The target is a two-component system response regulator from an Acidobacteriota bacterium, possibly a single domain of it.

Target sequence: MKILVVDDDPAMLIVAALALEKIGGHEVLQAQDGAEAIQCAKEKRPDAILMDMVMPDLDGPDVLEKLRAHEETGQIPVIFHTAKNSPSDVRSMLALGAKGVIGKPFDPLMLPGEIARILQS

Starting minibinder: SNDGILILLRAQIQALELPDPKFTPSSIEQMRFMVNKFAPGDPELLELGQKVVKLMEIAADEPEKYDLKEVKKVKKKLKKLLKEYEEAENN

Folding the sequences together gives this model.
């Protein structure tokens, strides 16, 4: 698959990209902020987006809302990847239309399998 | 499995080599989590993981003390560990 990873932390982008490429065999696109994520989603049409909930400027909910407002990106499944993962946080993210939530910290070895599980549900 | 922490070590050393490297509390917690989960049974891996966490903390909180020579040392140690693990698999 082509997966867009969105995180303002470069170290997180690098580990997620390595895990998804080396273990998952995916093509990985990277964005460091919400504006870059929206432009990349429009131009590259990823199969899924793995996105941090908390980012400066445009946060995860803002990006999700903007993606849903445009027909070309409105159907792309969004998975939040976040330390902000209490049961009430998870319910809120699902109510916004996220396909699922993956918590931080995570095991990089398990990341491709967790994405596959969420997308198949 | 050690594969997950080895991927993370490779990624974080790569991030440490970036110009003006920066880490959030989330990425430092990520490294600390994996070290605590997978390294206790492997003293060399534990020592390496703890050194990488320290370098990430210095880069984030005390950048004037950041020393690229220390990053090169941990990179070299990772290469040695990877060779040792490969040799053990061939037995």
């Amino acid at each position: 698959m082509k997966i867009l990873v969105v995180d303002d932390d470069p170290a997180m982008l690098i580990v997620a990209a390595l895990a998804l490429e080396k273990i998952g065999g995916h093509e990985v696109l990277q964005a460091q902020d919400g504006a870059e994520a929206i432009q990349c989603a429009k131009e590259k049409r990823p199969d899924a987006i793995l996105m941090d909930m908390v980012m400066p400027d445009l946060d995860g909910p803002d990006v999700l809302e903007k993606l849903r407002a445009h027909e070309e990106t409105g159907q792309i499944p969004v998975i939040f990847h976040t330390a902000k993962n209490s049961p009430s946080d998870v319910r809120s993210m699902l109510a916004l239309g996220a396909k699922g939530v993956i918590g931080k910290p995570f095991d990089p070895l398990m990341l491709p399998g967790e994405i596959a599980r969420i997308l198949q549900s | 499995s050690n594969d997950g922490i080895l991927i993370l070590l490779r990624a974080q050393i790569q991030a440490l080599e970036l110009p003006d490297p920066k880490f959030t509390p989330s990425s430092i917690e990520q490294m600390r989590f994996m070290v605590n989960k997978f390294a206790p049974g492997d003293p060399e891996l534990l020592e390496l993981g703890q050194k990488v966490v320290k370098l990430m903390e210095i880069a984030a909180d005390e950048p004037e003390k950041y020393d690229l020579k220390e990053v090169k040392k941990v990179k070299k140690k990772l290469k040695k560990l990877l060779k040792e693990y490969e040799e053990a698999e061939n037995n």

All structures and binding outcomes described here were predicted computationally, not measured.

The first round made the change R10W in the binder's first helix, where the arginine lay near the target's K22, another positive charge. The calculation strongly disfavored it. No reliable binding arrangement emerged, so any relief of charge repulsion may have been outweighed by the bulk of tryptophan.

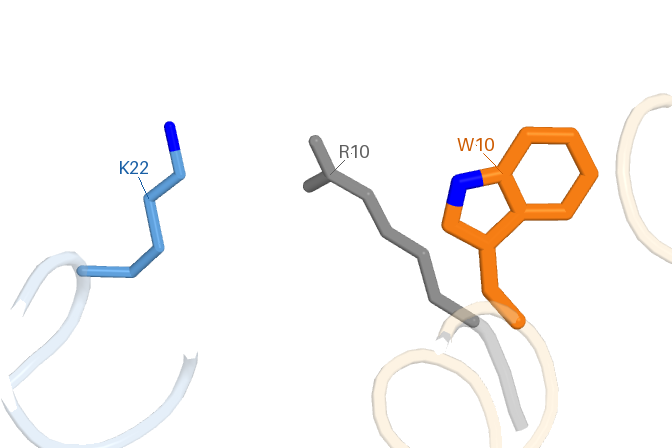
R10W beside the target's K22, with the old side chain gray, the new one orange and target residues blue. These views use one predicted model apiece and draw its polar contacts as dashes; some don't hold up in repeat predictions, and the text doesn't count them.

Round 2 tried M34L in the second helix, where methionine rested on the target's D107 and P108. This too was strongly disfavored, and the binder could not be placed with confidence. Leucine is also hydrophobic, but it is branched and may lack the reach and flexibility needed here.

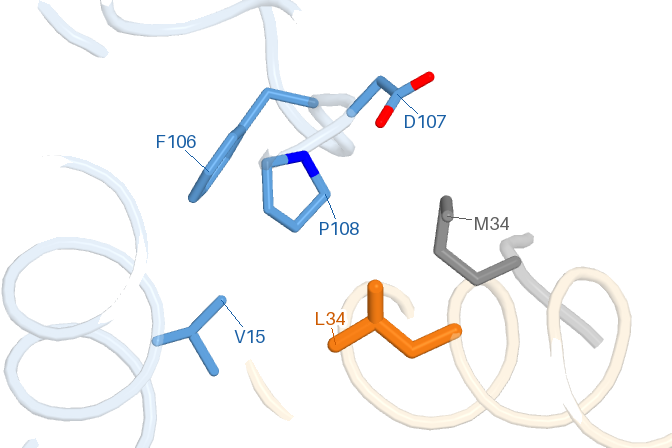
M34L with the target's V15, F106, D107 and P108.

In round 3, I7T replaced a first-helix isoleucine that lay against the target's I23 and P108. The calculation plainly disfavored the change. The binder shifted, with threonine meeting the target's L18 instead, and the binder's Q12 lost its hydrogen bond to the backbone of target A11. A smaller, more polar residue probably covered the hydrophobic patch less well.

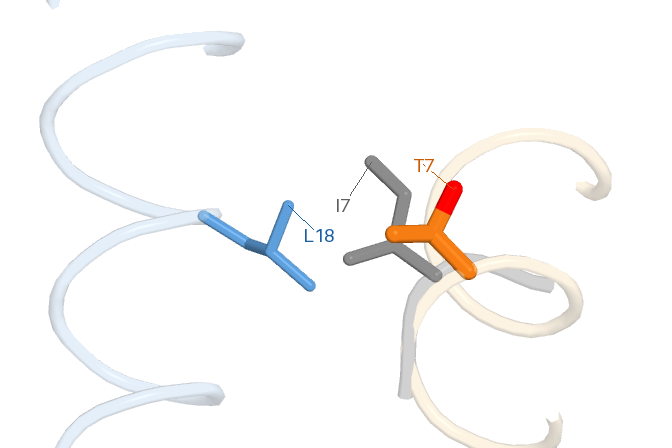
I7T with the target's L18.

Round 4 combined S27R and F38Y in the second helix. The serine hydrogen-bonded to the target's D9 and touched its M12, while the phenylalanine lay against its D107. The pair was heavily disfavored. No dependable complex was predicted; arginine may have crowded the serine's site, but the two changes could not be separated.

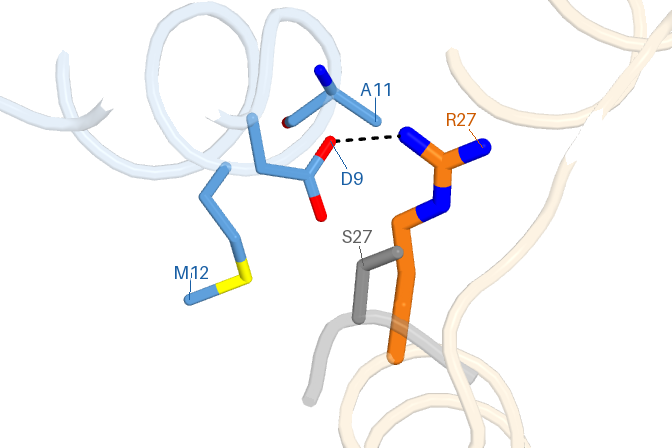
S27R with the target's D9, A11 and M12.

Round 5 tested I7K, again replacing the contact with the target's I23 and P108. The variant was clearly disfavored. Lysine found no lasting partner, the binder shifted, and its Q12 again lost the hydrogen bond. Together with threonine, this suggested that position 7 needed a hydrophobic side chain.

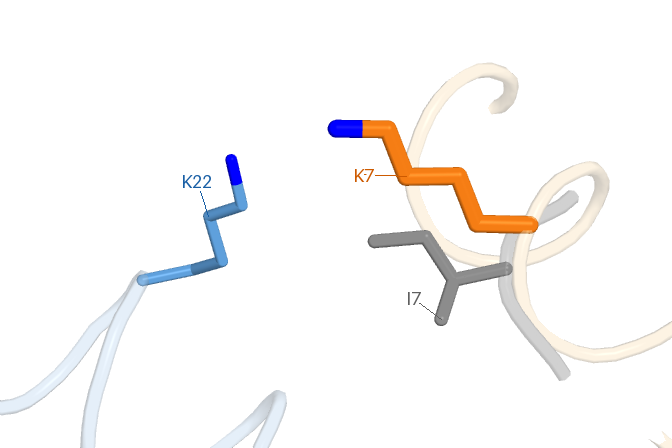
I7K with the target's K22.

Round 6 paired N2L, at a position without steady target contact, with S26A, where a second-helix serine grazed the target's M12 and K104. The calculation clearly favored the pair, and this design became the incumbent. Leucine made no steady contact and alanine only brushed the target's M12. However, the binder's S1 gained hydrogen bonds to target D107, while its F38 lost contact with that residue. Both new residues suit helices and may have steadied the binder, though neither could be credited alone.

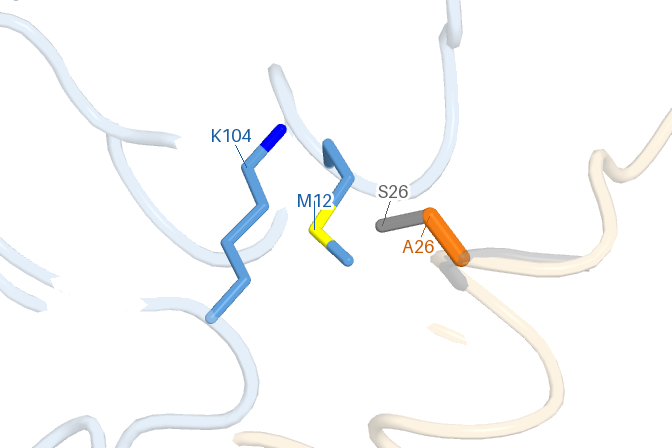
S26A with the target's M12 and K104.

Next came D3A, near the start of the first helix, where aspartate only skimmed the target's L109 in the incumbent. It was plainly disfavored. Alanine settled against that leucine, but the hydrogen bond from the binder's Q12 disappeared. Aspartate often stabilizes the beginning of a helix, which might have mattered more than the closer packing.

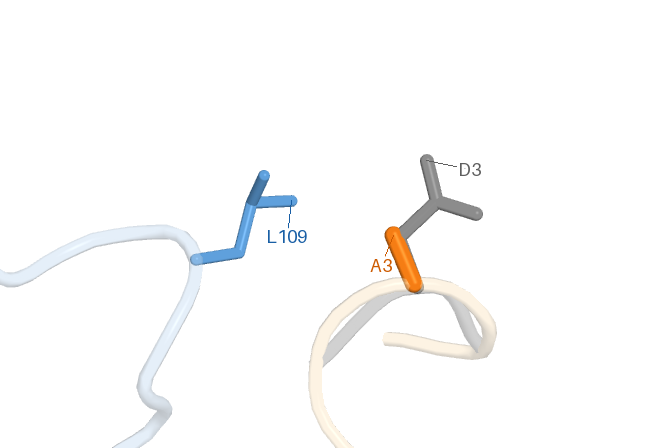
D3A with the target's L109.

Round 8 brought Q14F together with T24N. The first-helix glutamine lay on the target's I14, and the loop threonine packed against its D9, hydrogen-bonding through both backbone and side chain. The calculation clearly disfavored the combination. Phenylalanine still met the target's I14. Asparagine kept the backbone bond to target D9 but turned its side-chain bond to D8, and the binder's S27 lost touch with target M12. Weaker anchoring at D9 was a possible cause, though either change could have been responsible.

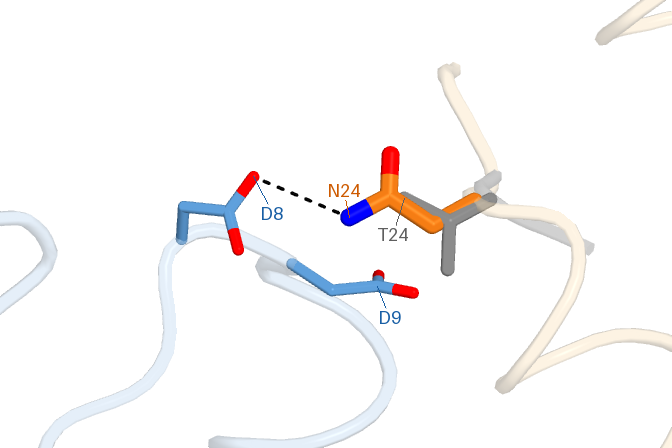
T24N with the target's D8 and D9.

In round 9, Q12E and M34K replaced the glutamine bonded to the backbone of target A11 and the methionine on target D107 and P108. They were strongly disfavored, leaving no trustworthy model of the complex. Charged glutamate cannot donate a hydrogen bond as glutamine does, and lysine would bring charge to a nonpolar proline ring. Either might have done the damage.

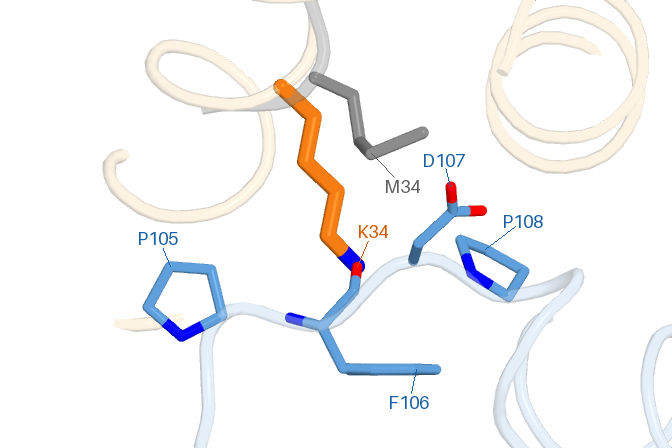
M34K with the target's P105, F106, D107 and P108.

Round 10 made E29D, shortening a second-helix glutamate that just reached the target's P105. The calculation was essentially indifferent, and the incumbent stayed. Aspartate had no steady target contact, so the original glancing touch had probably contributed little.

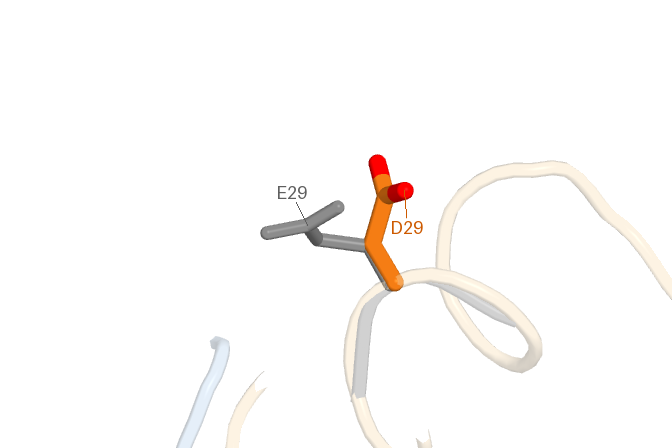
E29D, with no target residue near enough to draw.

Round 11 introduced A11F in the first helix, where alanine sat against the target's I14 and V15. This was strongly disfavored. The binder had no convincing placement, most likely because a phenyl ring could not fit where a methyl group had been, however hydrophobic the surroundings.

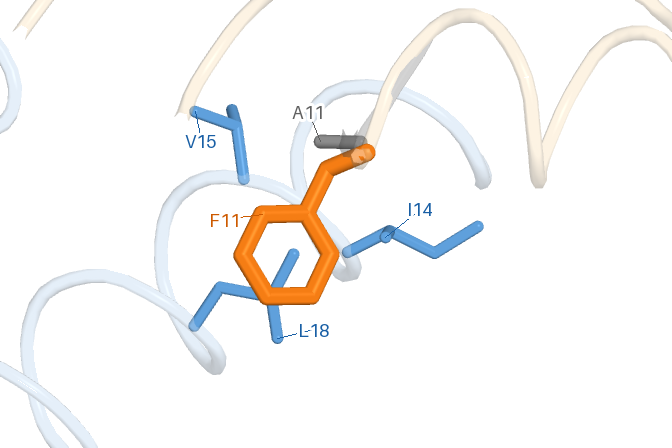
A11F with the target's I14, V15 and L18.

Round 12 tried S27K alone, replacing the serine that bonded to the target's D9 and touched its M12. The calculation heavily disfavored it. As in the arginine variant, no reliable complex formed in the model. A positive charge near aspartate looks attractive, but this site apparently had room only for a short side chain.

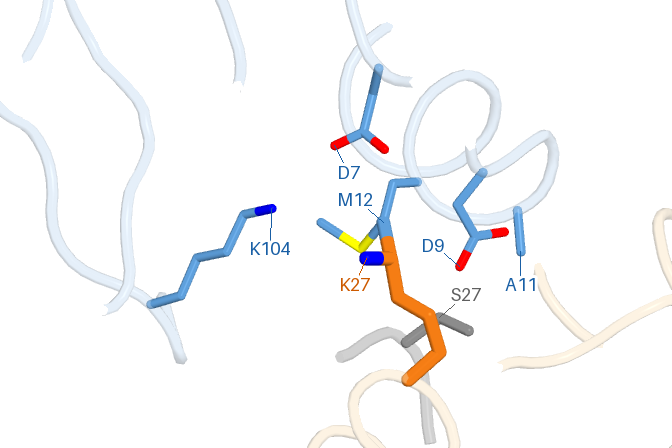
S27K with the target's D7, D9, A11, M12 and K104.

Round 13 joined R10M and Q14H, whose original side chains lay on the target's L18 and I14, respectively, in the incumbent. The pair was strongly disfavored. The binding arrangement became uncertain, and the contacts offered no explanation or way to divide the blame.

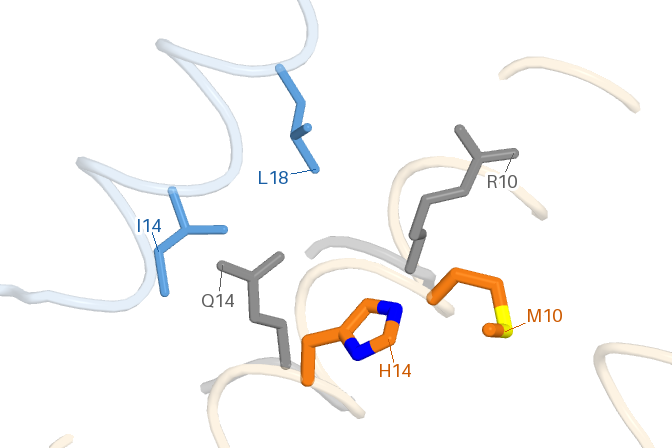
R10M and Q14H with the target's I14 and L18.

In round 14, L8V shortened a first-helix leucine on the target's V15, and A26G removed a methyl group that brushed its M12. The calculation plainly disfavored this design. Valine kept the contact with target V15 and added P108, glycine had no steady partner, and the binder's Q12 lost its hydrogen bond. Both new residues are poorer helix formers, so one or both may have loosened the binder.

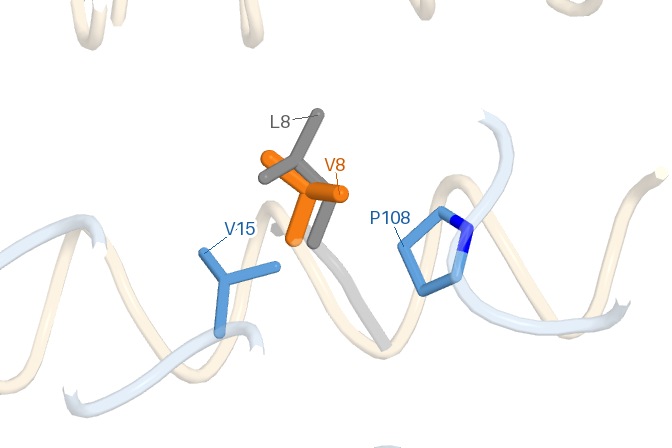
L8V with the target's V15 and P108.

Round 15 tested E89A in the fourth helix, where glutamate had no steady contact with the target. It was neither favored nor disfavored to any real degree, and was not kept. Alanine also stayed clear of the target, as expected away from the interface. The binder's D3 packed more closely on target L109, without evident benefit.

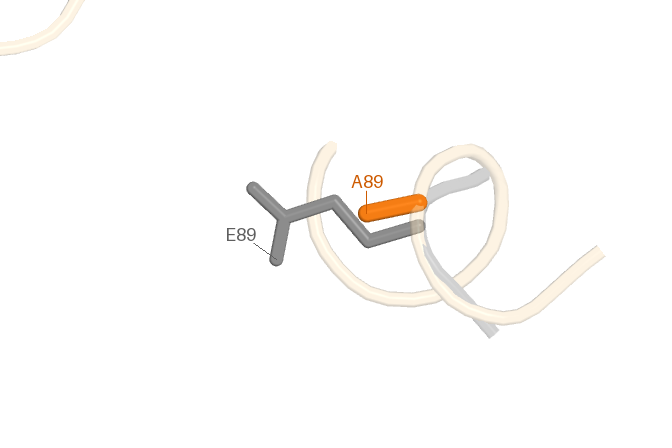
E89A, with no target residue within drawing range.

Round 16 combined R10F and A11L, replacing the arginine on the target's L18 and the alanine on its I14 and V15. The calculation strongly disfavored them, and could not settle on a complex. Crowding would fit the earlier results with large residues at both positions, though their shares here remained unknown.

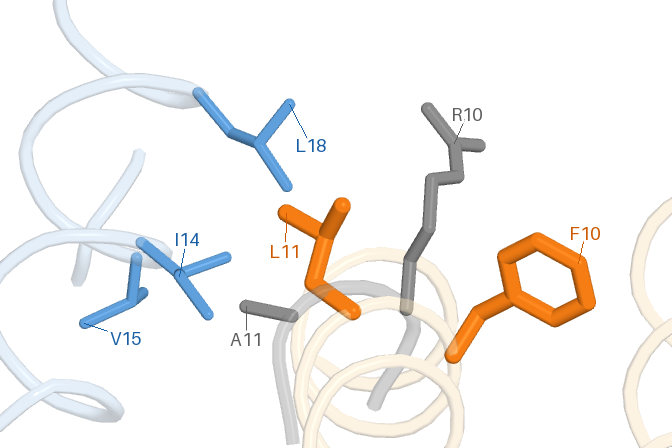
R10F and A11L with the target's I14, V15 and L18.

Round 17 made S1R at the binder's N-terminus, where serine hydrogen-bonded to the target's D107 through backbone and side chain and lay against its L109. The change was heavily disfavored. Arginine formed no salt bridge, lost the hydrogen bonds and only grazed target L109. It was probably too long to sit where serine had.

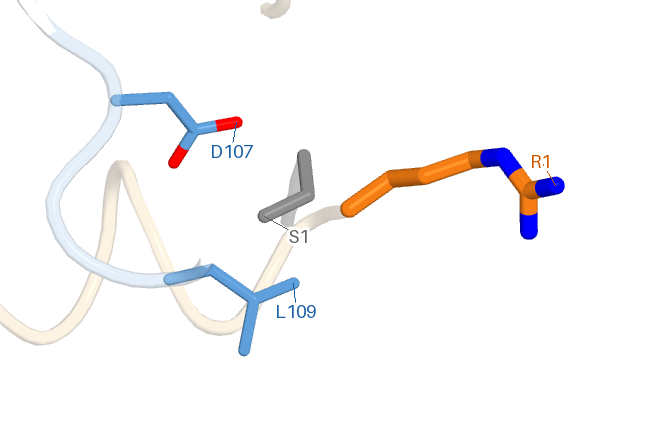
S1R with the target's D107 and L109.

Round 18 tried F23M in the loop between the first two helices, where phenylalanine rested on the target's A11. The calculation strongly favored it, making this the new incumbent. Methionine only brushed the target's D9 and A11, but the binder's L18 now packed on target P10 and I14, and its D3 on target I23. Meanwhile the binder's S1 lost its bonds to target D107, and its L8 left target V15. Replacing a rigid ring with a flexible chain may have let the binder settle into a better fit.

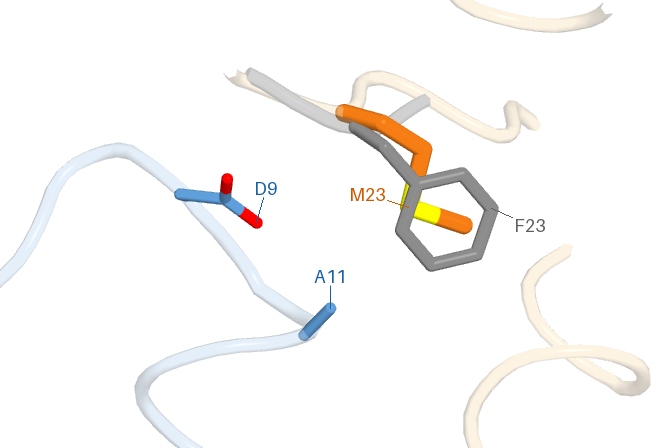
F23M with the target's D9 and A11.

This design, carrying N2L, S26A and F23M, was the best overall. The calculation strongly favored it over the start and predicted its interface with confidence.

Final sequence: SLDGILILLRAQIQALELPDPKMTPASIEQMRFMVNKFAPGDPELLELGQKVVKLMEIAADEPEKYDLKEVKKVKKKLKKLLKEYEEAENN

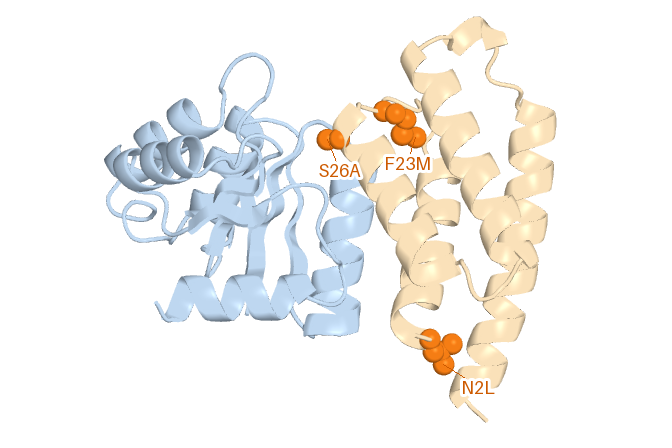
The final complex, with the target pale blue, the binder pale orange and the side chains that differ from the start as orange spheres.

For this target, the predictions favor a binder that covers its hydrophobic surface and hydrogen-bonds to the polar groups alongside. In the final model, binder I7 lay on target I23 and P108, M34 on V15 and P108, F38 on P108 and L109, and L18 on P10, A11 and I14. These positions appear to suit nonpolar side chains, with shape mattering too, since even leucine was disfavored at 34. The binder's R10 and Q14 lay on target L18 and I14, and no variant replacing either was favored.

Among polar contacts, the models favor short hydroxyl side chains at binder positions 24 and 27, bonding to target D9. Binder Q30 bonded to the backbone of target F106, F33 covered target P105 to D107, and K37 formed a salt bridge with target D107, though none of those three was varied. The predictions also favor methionine over phenylalanine at binder position 23. They argue against bulk at 10 and 11, polar residues at 7, and long basic side chains at 1 and 27, even with a target aspartate close by.